Engineer: The target is a helix-turn-helix domain-containing protein from Chromatiaceae.

Target sequence: MQLTNAETASLLGVHPRTYRGWLATGQAAPAAVRLLAILAGFVPWVGWDGWEVERGLLFPPGYTRGGIAPGEFFALVFYRQQVSEQRRLLLEREARITQLQAEVAALDERVERLQAQRSGVARSRYRRR

Starting binder sequence: SPVSSERFQNYLLRAARLFMEMRERGVRVPRRVKRALRRFIARFERGMADPDDEEKQERAEEALLDLIDALEEVLEEAEEAAQ

In silico complex, binder last:
Amino acid sequence: MQLTNAETASLLGVHPRTYRGWLATGQAAPAAVRLLAILAGFVPWVGWDGWEVERGLLFPPGYTRGGIAPGEFFALVFYRQQVSEQRRLLLEREARITQLQAEVAALDERVERLQAQRSGVARSRYRRR
Amino acid sequence: SPVSSERFQNYLLRAARLFMEMRERGVRVPRRVKRALRRFIARFERGMADPDDEEKQERAEEALLDLIDALEEVLEEAEEAAQ
């Protein structure tokens, strides 16, 4: 059974003028294939190979559970901001630790110098003897 | 080329009709149909890129027929479950 162009356009859910345009440019078959892919939940853009949309959720390649809801994509902006702020705070704390370590090292050197002065004086007296 | 073949186009429209019928009945697209469709798309694209390679054309048509078979099985199972 052969479908008319109008019946084929209706089957594919497109306007008959659109389908006739596809025929005129030799794009009817590739257009139909792309439509089926989209309706099956495949993502047609470069870089999204293997991703699928199912029940309003987006699944990475090889995943059958734990799909990503659209609202979770908005949350990514907030997570990135949180990570950036946490990194900034960690750098500040690392800098403070480095500063405090330098202060301790300086104090340790000062104590060693003072202890060497006392030991040198005591040894000098001992040798006089 | 396979995309301009009247035979291929008739098979493609049959696959489309079966797929739309499955959706109209509310039958979920099972993984076997998704696999068959993905395989068909890949072979179809290779055939489009090399229209004079008869083997690639045959492989695309074979994958299309496999997709049709998978779709018919799903619809038959849905009919039997309804009885």
């Amino acid at each position: 059974m052969q479908l008319t162009n109008a019946e084929t356009a209706s089957l594919l859910g497109v306007h008959p003028r659109t389908y006739r345009g596809w025929l005129a440019t030799g794009q009817a078959a590739p257009a139909a294939v792309r439509l089926l892919a989209i309706l099956a939940g495949f993502v047609p853009w470069v870089g999204w190979d293997g991703w699928e949309v199912e029940r309003g959720l987006l699944f990475p390649p090889g995943y059958t559970r734990g799909g990503i809801a659209p609202g979770e994509f908005f949350a990514l902006v907030f997570y990135r901001q949180q990570v950036s702020e946490q990194r900034r705070l960690l750098l500040e704390r690392e800098a403070r630790i480095t500063q405090l370590q330098a202060e301790v090292a300086a104090l340790d050197e000062r104590v060693e110098r003072l202890q060497a002065q006392r030991s040198g004086v005591a040894r000098s007296r001992y040798r006089r003897r | 080329s396979p995309v301009s073949s009247e035979r291929f186009q008739n098979y493609l429209l049959r696959a489309a009709r079966l797929f739309m019928e499955m959706r109209e009945r509310g039958v979920r697209v099972p993984r076997r149909v998704k696999r068959a469709l993905r395989r068909f798309i890949a072979r179809f694209e290779r055939g489009m890129a090399d229209p004079d390679d008869e083997e690639k054309q045959e492989r695309a048509e074979e994958a299309l027929l496999d997709l049709i078979d998978a779709l018919e099985e799903v619809l038959e199972e849905a009919e039997e479950a309804a009885q």

Analyst: All structures and binding effects here are computational predictions, with no experimental measurements behind them.

Engineer: The first candidate is L13→D/R38→E/I41→M. Binder L13 touches target T8, R38 meets target F42 and forms a salt bridge with E52, and I41 lies against target A37 and F42. Is this an upgrade?

Analyst: No, a predicted downgrade, so the starting design remains the current lead. D13 shifts to target Q2 and L3, and M41 trades A37 for V33. E38 keeps F42 but loses the bridge. Placing an acid near the target's acidic E52 may hurt, though the substitutions cannot be separated.

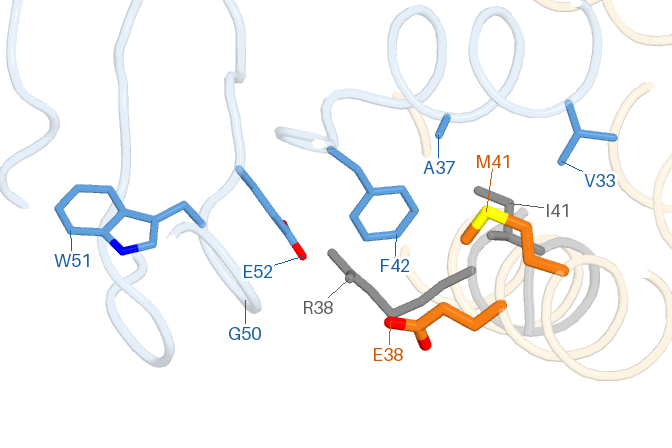
I41→M and R38→E near target V33, A37, F42 and E52, with old side chains gray, new ones orange and target residues blue. Throughout, dashed lines are the polar contacts of just the one model drawn; only those that persist from model to model count as bonds in the text.

Engineer: Take Q9→M/L13→A/M48→R. Binder Q9 has no steady contact, L13 touches target T8, and M48 grazes target P30. Does this bring stronger binding?

Analyst: Yes, stronger binding is predicted, and all three carry forward. M9 nestles against target Y19, A28 and A29, A13 retains T8, and R48 rests more fully on P30. A flexible, nonpolar methionine plausibly suits that hydrophobic patch better than glutamine, but the credit belongs to the set.

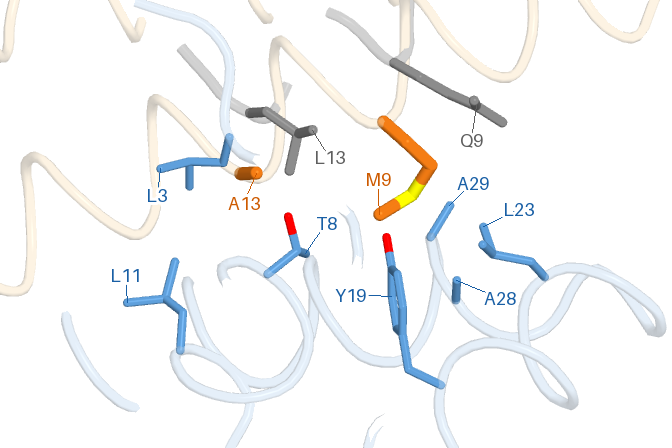
L13→A and Q9→M near target T8, Y19, A28 and A29.

Engineer: Binder L12 contacts target A29, A32 and V33, F44 covers target A29, P30 and V33, and R48 meets P30. With L12→F/F44→I/R48→M, would binding stay the same?

Analyst: No, it is predicted to fall sharply, and no reliable bound arrangement emerges. Enlarging one side chain while shrinking its neighbor may spoil the fit around target A29 and V33.

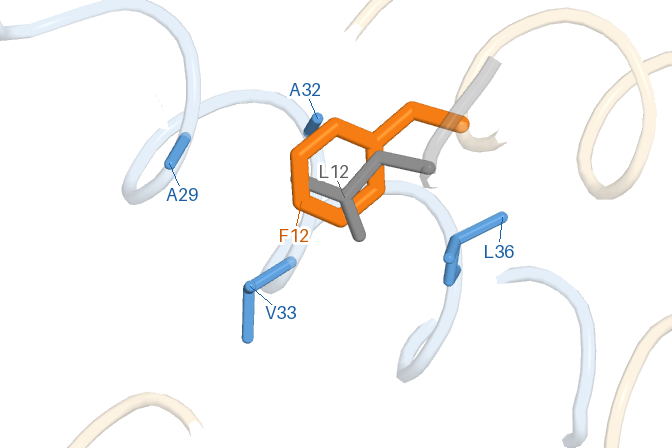
L12→F near target A29, A32, V33 and L36.

Engineer: Is R17→E/M20→K/R38→Q an upgrade? Binder R17 touches target L3, M20 meets target L11 and L39, and R38 has its F42 contact and E52 bridge.

Analyst: No, more of a predicted sidegrade, and it is not kept. E17 touches target L11, K20 finds no steady partner, and Q38 keeps only F42. The bridge and methionine contacts seem dispensable, unless gains elsewhere compensate, such as binder N10's new hydrogen bond to the backbone of target M1.

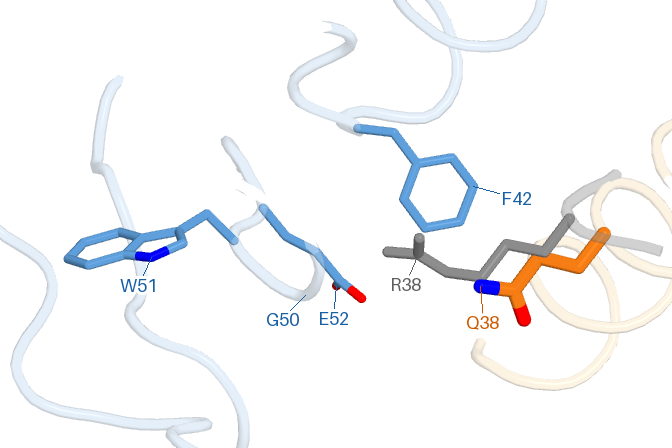
R38→Q near target F42, W51 and E52.

Engineer: Binder A13 touches target T8. Does A13→Y strengthen binding over the current lead?

Analyst: No, predicted binding roughly matches it, so alanine stays. Tyrosine reaches target E7, T8 and L11, while binder N10 loses target Q2. There is apparently room for a ring, but no net reward.

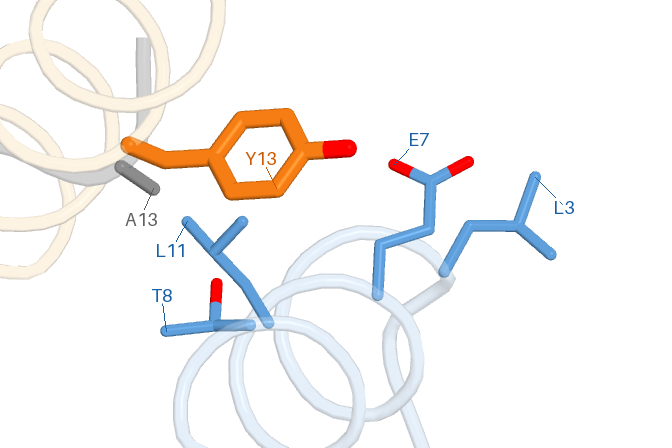
A13→Y near target E7, T8 and L11.

Engineer: Consider K34→E/L37→V/F44→H. Binder K34 lies against target F42 and bridges to E52 and E54, L37 contacts target L36 and F42, and F44 covers A29, P30 and V33. Would binding be unchanged?

Analyst: No, the prediction drops steeply, with no dependable docking. Each substitution is suspect: glutamate could repel the target's acids, valine has less reach than leucine, and histidine brings polarity to a nonpolar patch.

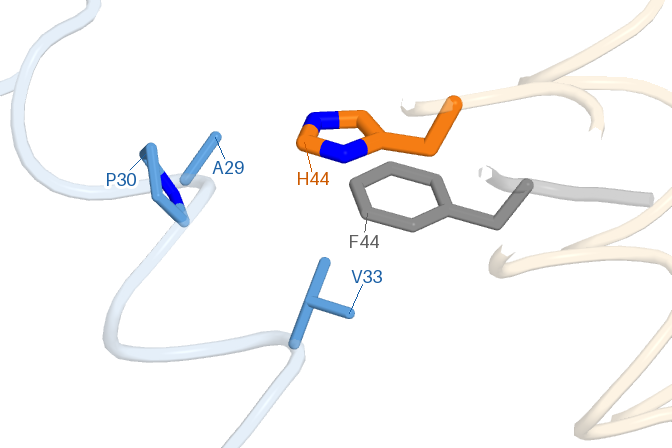
F44→H near target A29, P30 and V33.

Engineer: Binder F40 touches target V33. Is F40→L an upgrade?

Analyst: Yes, a predicted upgrade, and it joins the current lead. Leucine makes no steady target contact, so contacts do not explain the gain. It may fit better between the binder's own helices.

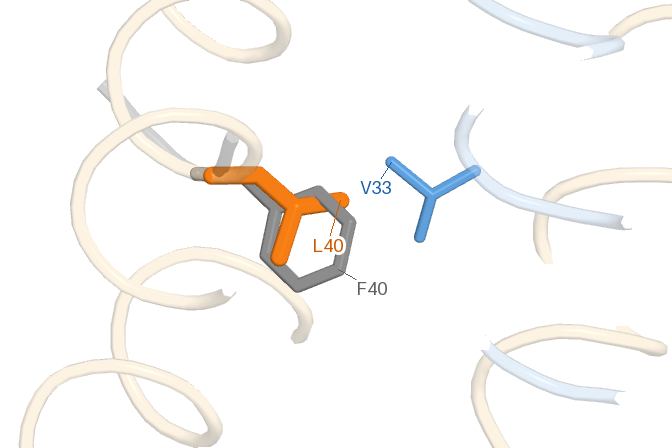
F40→L near target V33.

Engineer: Binder M9 meets target Y19, A28 and A29, A13 touches T8, and R48 rests on P30. Does M9→L/A13→K/R48→M bring stronger binding?

Analyst: No, modelled binding weakens. L9 retains only A28, and M48 merely brushes P30. K13 touches target Q2 and hydrogen-bonds to N5 and, backbone to backbone, to L3. Those bonds perhaps cannot offset the thinner packing at binder positions 9 and 48.

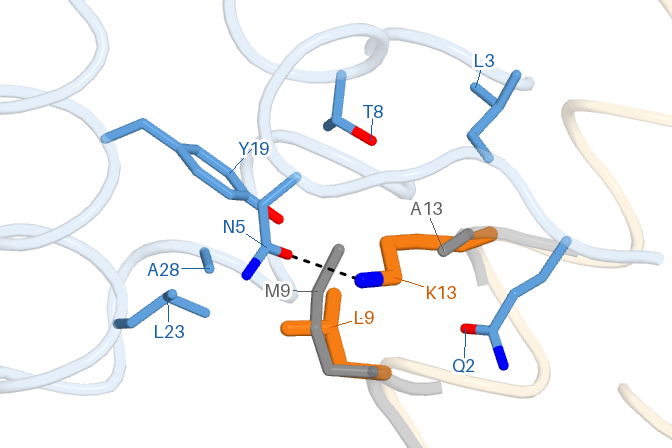
M9→L and A13→K near target Q2, L3, N5, Y19 and A28.

Engineer: Binder F19 lies across target L36, L39 and A40, M20 meets L11 and L39, and R48 meets P30. Would F19→Y/M20→E/R48→H leave binding as it is?

Analyst: No, a large decrease is predicted. The binder's new Y19 hydrogen-bonds to the backbone of target L39 and keeps L39 and A40, but loses L36. E20 only skims target L11, and H48 skims G26 and P30. Lost hydrophobic packing is a plausible cause, although the earlier M20→K candidate gave up position 20's contacts without a net penalty.

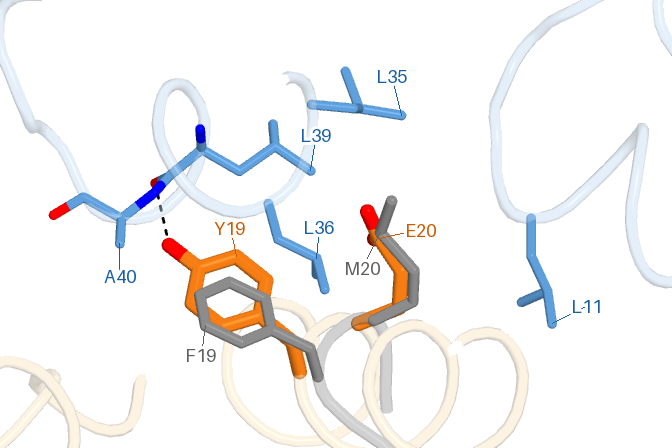
F19→Y and M20→E near target L11, L36, L39 and A40.

Engineer: Binder R25 has no steady target contact. Is R25→E an upgrade?

Analyst: No, it is a sidegrade in the predictions, so arginine stays. Glutamate finds no partner either, which probably explains why reversing the charge matters so little.

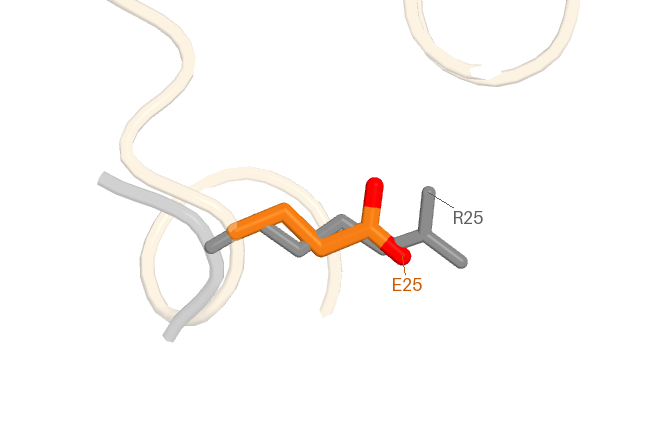
R25→E, with no target residue close enough to draw.

Engineer: In the current lead, binder R17 touches target L3 and L11. Does R17→Y make binding stronger?

Analyst: No, computed binding is about equal, and the substitution is set aside. Tyrosine keeps only L3. Like the earlier glutamate, it suggests this position needs no positive charge.

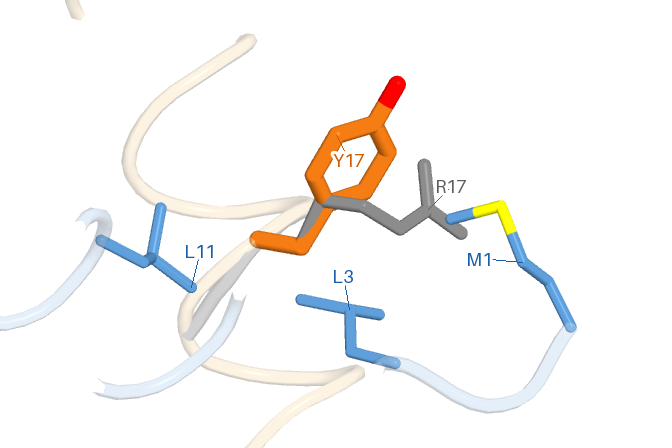
R17→Y near target M1, L3 and L11.

Engineer: Now M9→F/R17→Y, where binder M9 meets target Y19, A28 and A29, and R17 touches L3 and L11. Would binding remain the same?

Analyst: No, it is expected to decrease greatly. F9 keeps methionine's partners and adds target L23, Y17 touches L11, and binder M20 loses target L11 and L39. Because R17→Y alone is neutral, M9→F is the likely cause. Its rigid ring may shift the helix out of place despite touching more of the target.

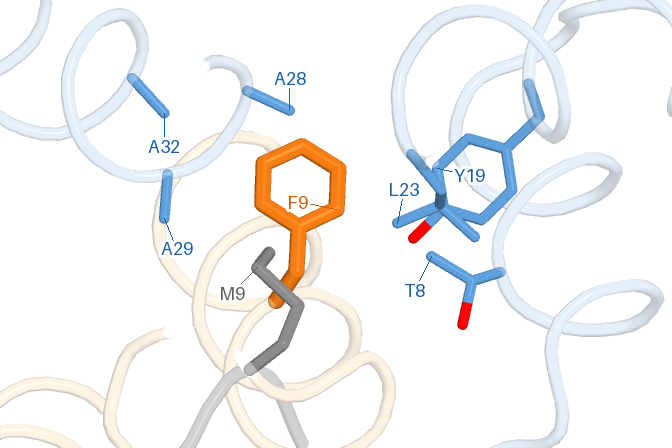
M9→F near target Y19, L23, A28 and A29.

Engineer: Binder K34 rests on target F42 and pairs with E52 and E54. Is K34→Y an upgrade?

Analyst: No, a major predicted downgrade, leaving no trustworthy bound structure. This substitution stands alone, so the position clearly matters to the prediction. Tyrosine cannot form lysine's salt bridges, and its bulk may also fit poorly beside F42.

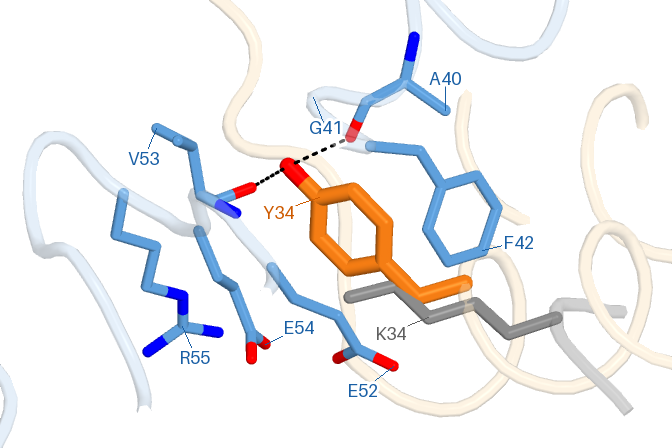
K34→Y near target F42, E52 and E54.

Engineer: Neither binder S4 nor M22 has a steady target contact. Does S4→Y/M22→I bring stronger binding?

Analyst: Yes, the prediction is for stronger binding, and both enter the current lead. Neither new residue contacts the target steadily, so the effect seems indirect. Elsewhere, binder P2 gains target G26, A15 gains L36, and R23 hydrogen-bonds to the backbone of L39, while binder R28 loses its E54 bridge and I41 loses A37. The binder may be seated a little differently.

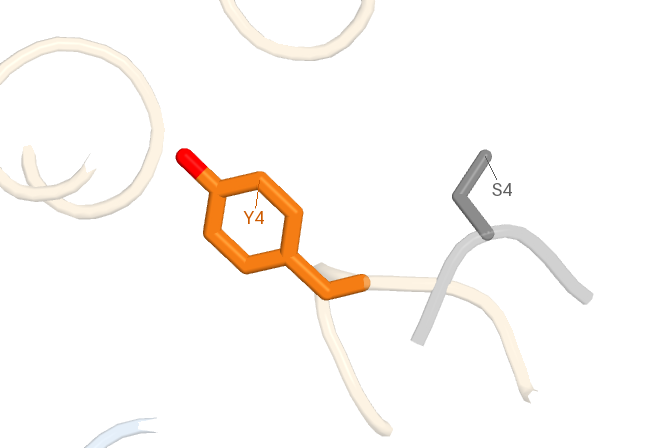
S4→Y, with the old binder laid onto the new pose and no target residue close enough to draw.

Engineer: Binder N10 touches target Q2, F19 spans L36, L39 and A40, and F44 covers A29, P30 and V33. With N10→Y/F19→I/F44→V, would binding hold steady?

Analyst: No, predicted binding falls substantially. Y10 moves to target L3, I19 keeps the same partners, and V44 loses P30. Smaller, beta-branched side chains may cover these surfaces less well and are less comfortable in helices, but no one substitution can be blamed.

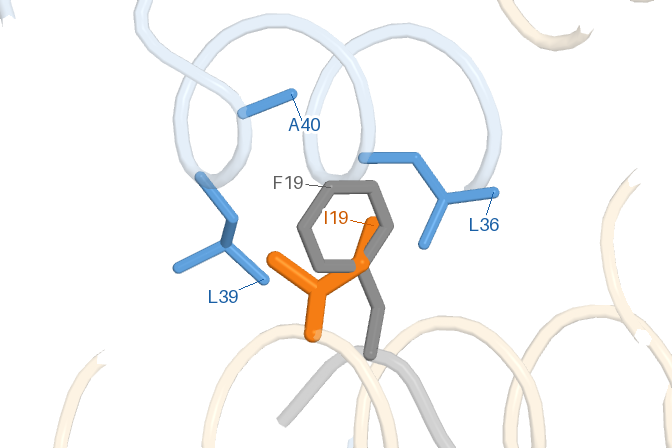
F19→I near target L36, L39 and A40.

Engineer: Binder P2 touches target G26. K34 meets target F42, bridges to E52 and E54, and now hydrogen-bonds to the backbone of A40. Is P2→Q/K34→R an upgrade?

Analyst: No, a large downgrade is predicted. The binder's Q2 trades G26 for a hydrogen bond to the backbone of target L23. R34 keeps F42 and the bridges but loses the A40 bond, and binder R23 loses its L39 hydrogen bond and a bridge to E54. Lysine's shape may matter alongside its charge, though losing proline could also be responsible.

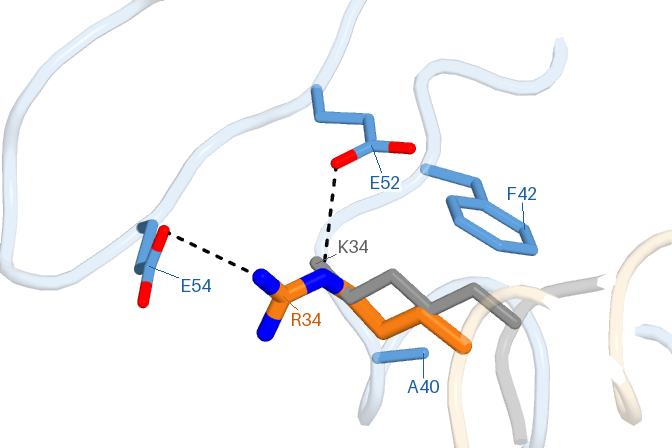
K34→R near target A40, F42, E52 and E54.

Engineer: Which design is best overall?

Analyst: The one carrying S4→Y/Q9→M/L13→A/M22→I/F40→L/M48→R. It is predicted to bind far better than the start, with a confidently modelled interface.

Final sequence: SPVYSERFMNYLARAARLFMEIRERGVRVPRRVKRALRRLIARFERGRADPDDEEKQERAEEALLDLIDALEEVLEEAEEAAQ

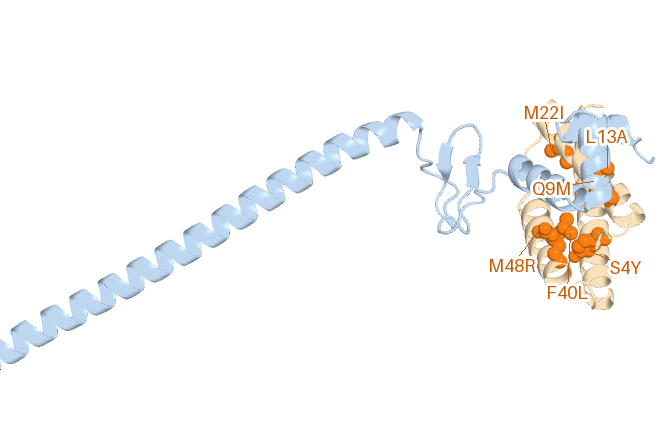
The whole final complex, with the target pale blue, the binder pale orange and side chains that differ from the start as orange spheres.

Engineer: What does this target want from a binder?

Analyst: The predictions favor well-fitted nonpolar packing along the target's A28 to F42 stretch, with lysine at binder position 34 facing the acidic E52 and E54. They prefer methionine at binder position 9, against target Y19, A28 and A29. The best design also keeps leucines at 12 and 37, phenylalanines at 19 and 44, and arginine at 48 over target P30, although those were only changed in combinations.

Binder positions 13, 17 and 25 tolerate some variation. Leucine is favored at 40, as is tyrosine at 4 paired with isoleucine at 22, all without steady target contact. The predictions argue against replacing K34, putting phenylalanine at 9, or making F19 and F44 smaller or more polar. Extra contacts alone do not secure better predicted binding.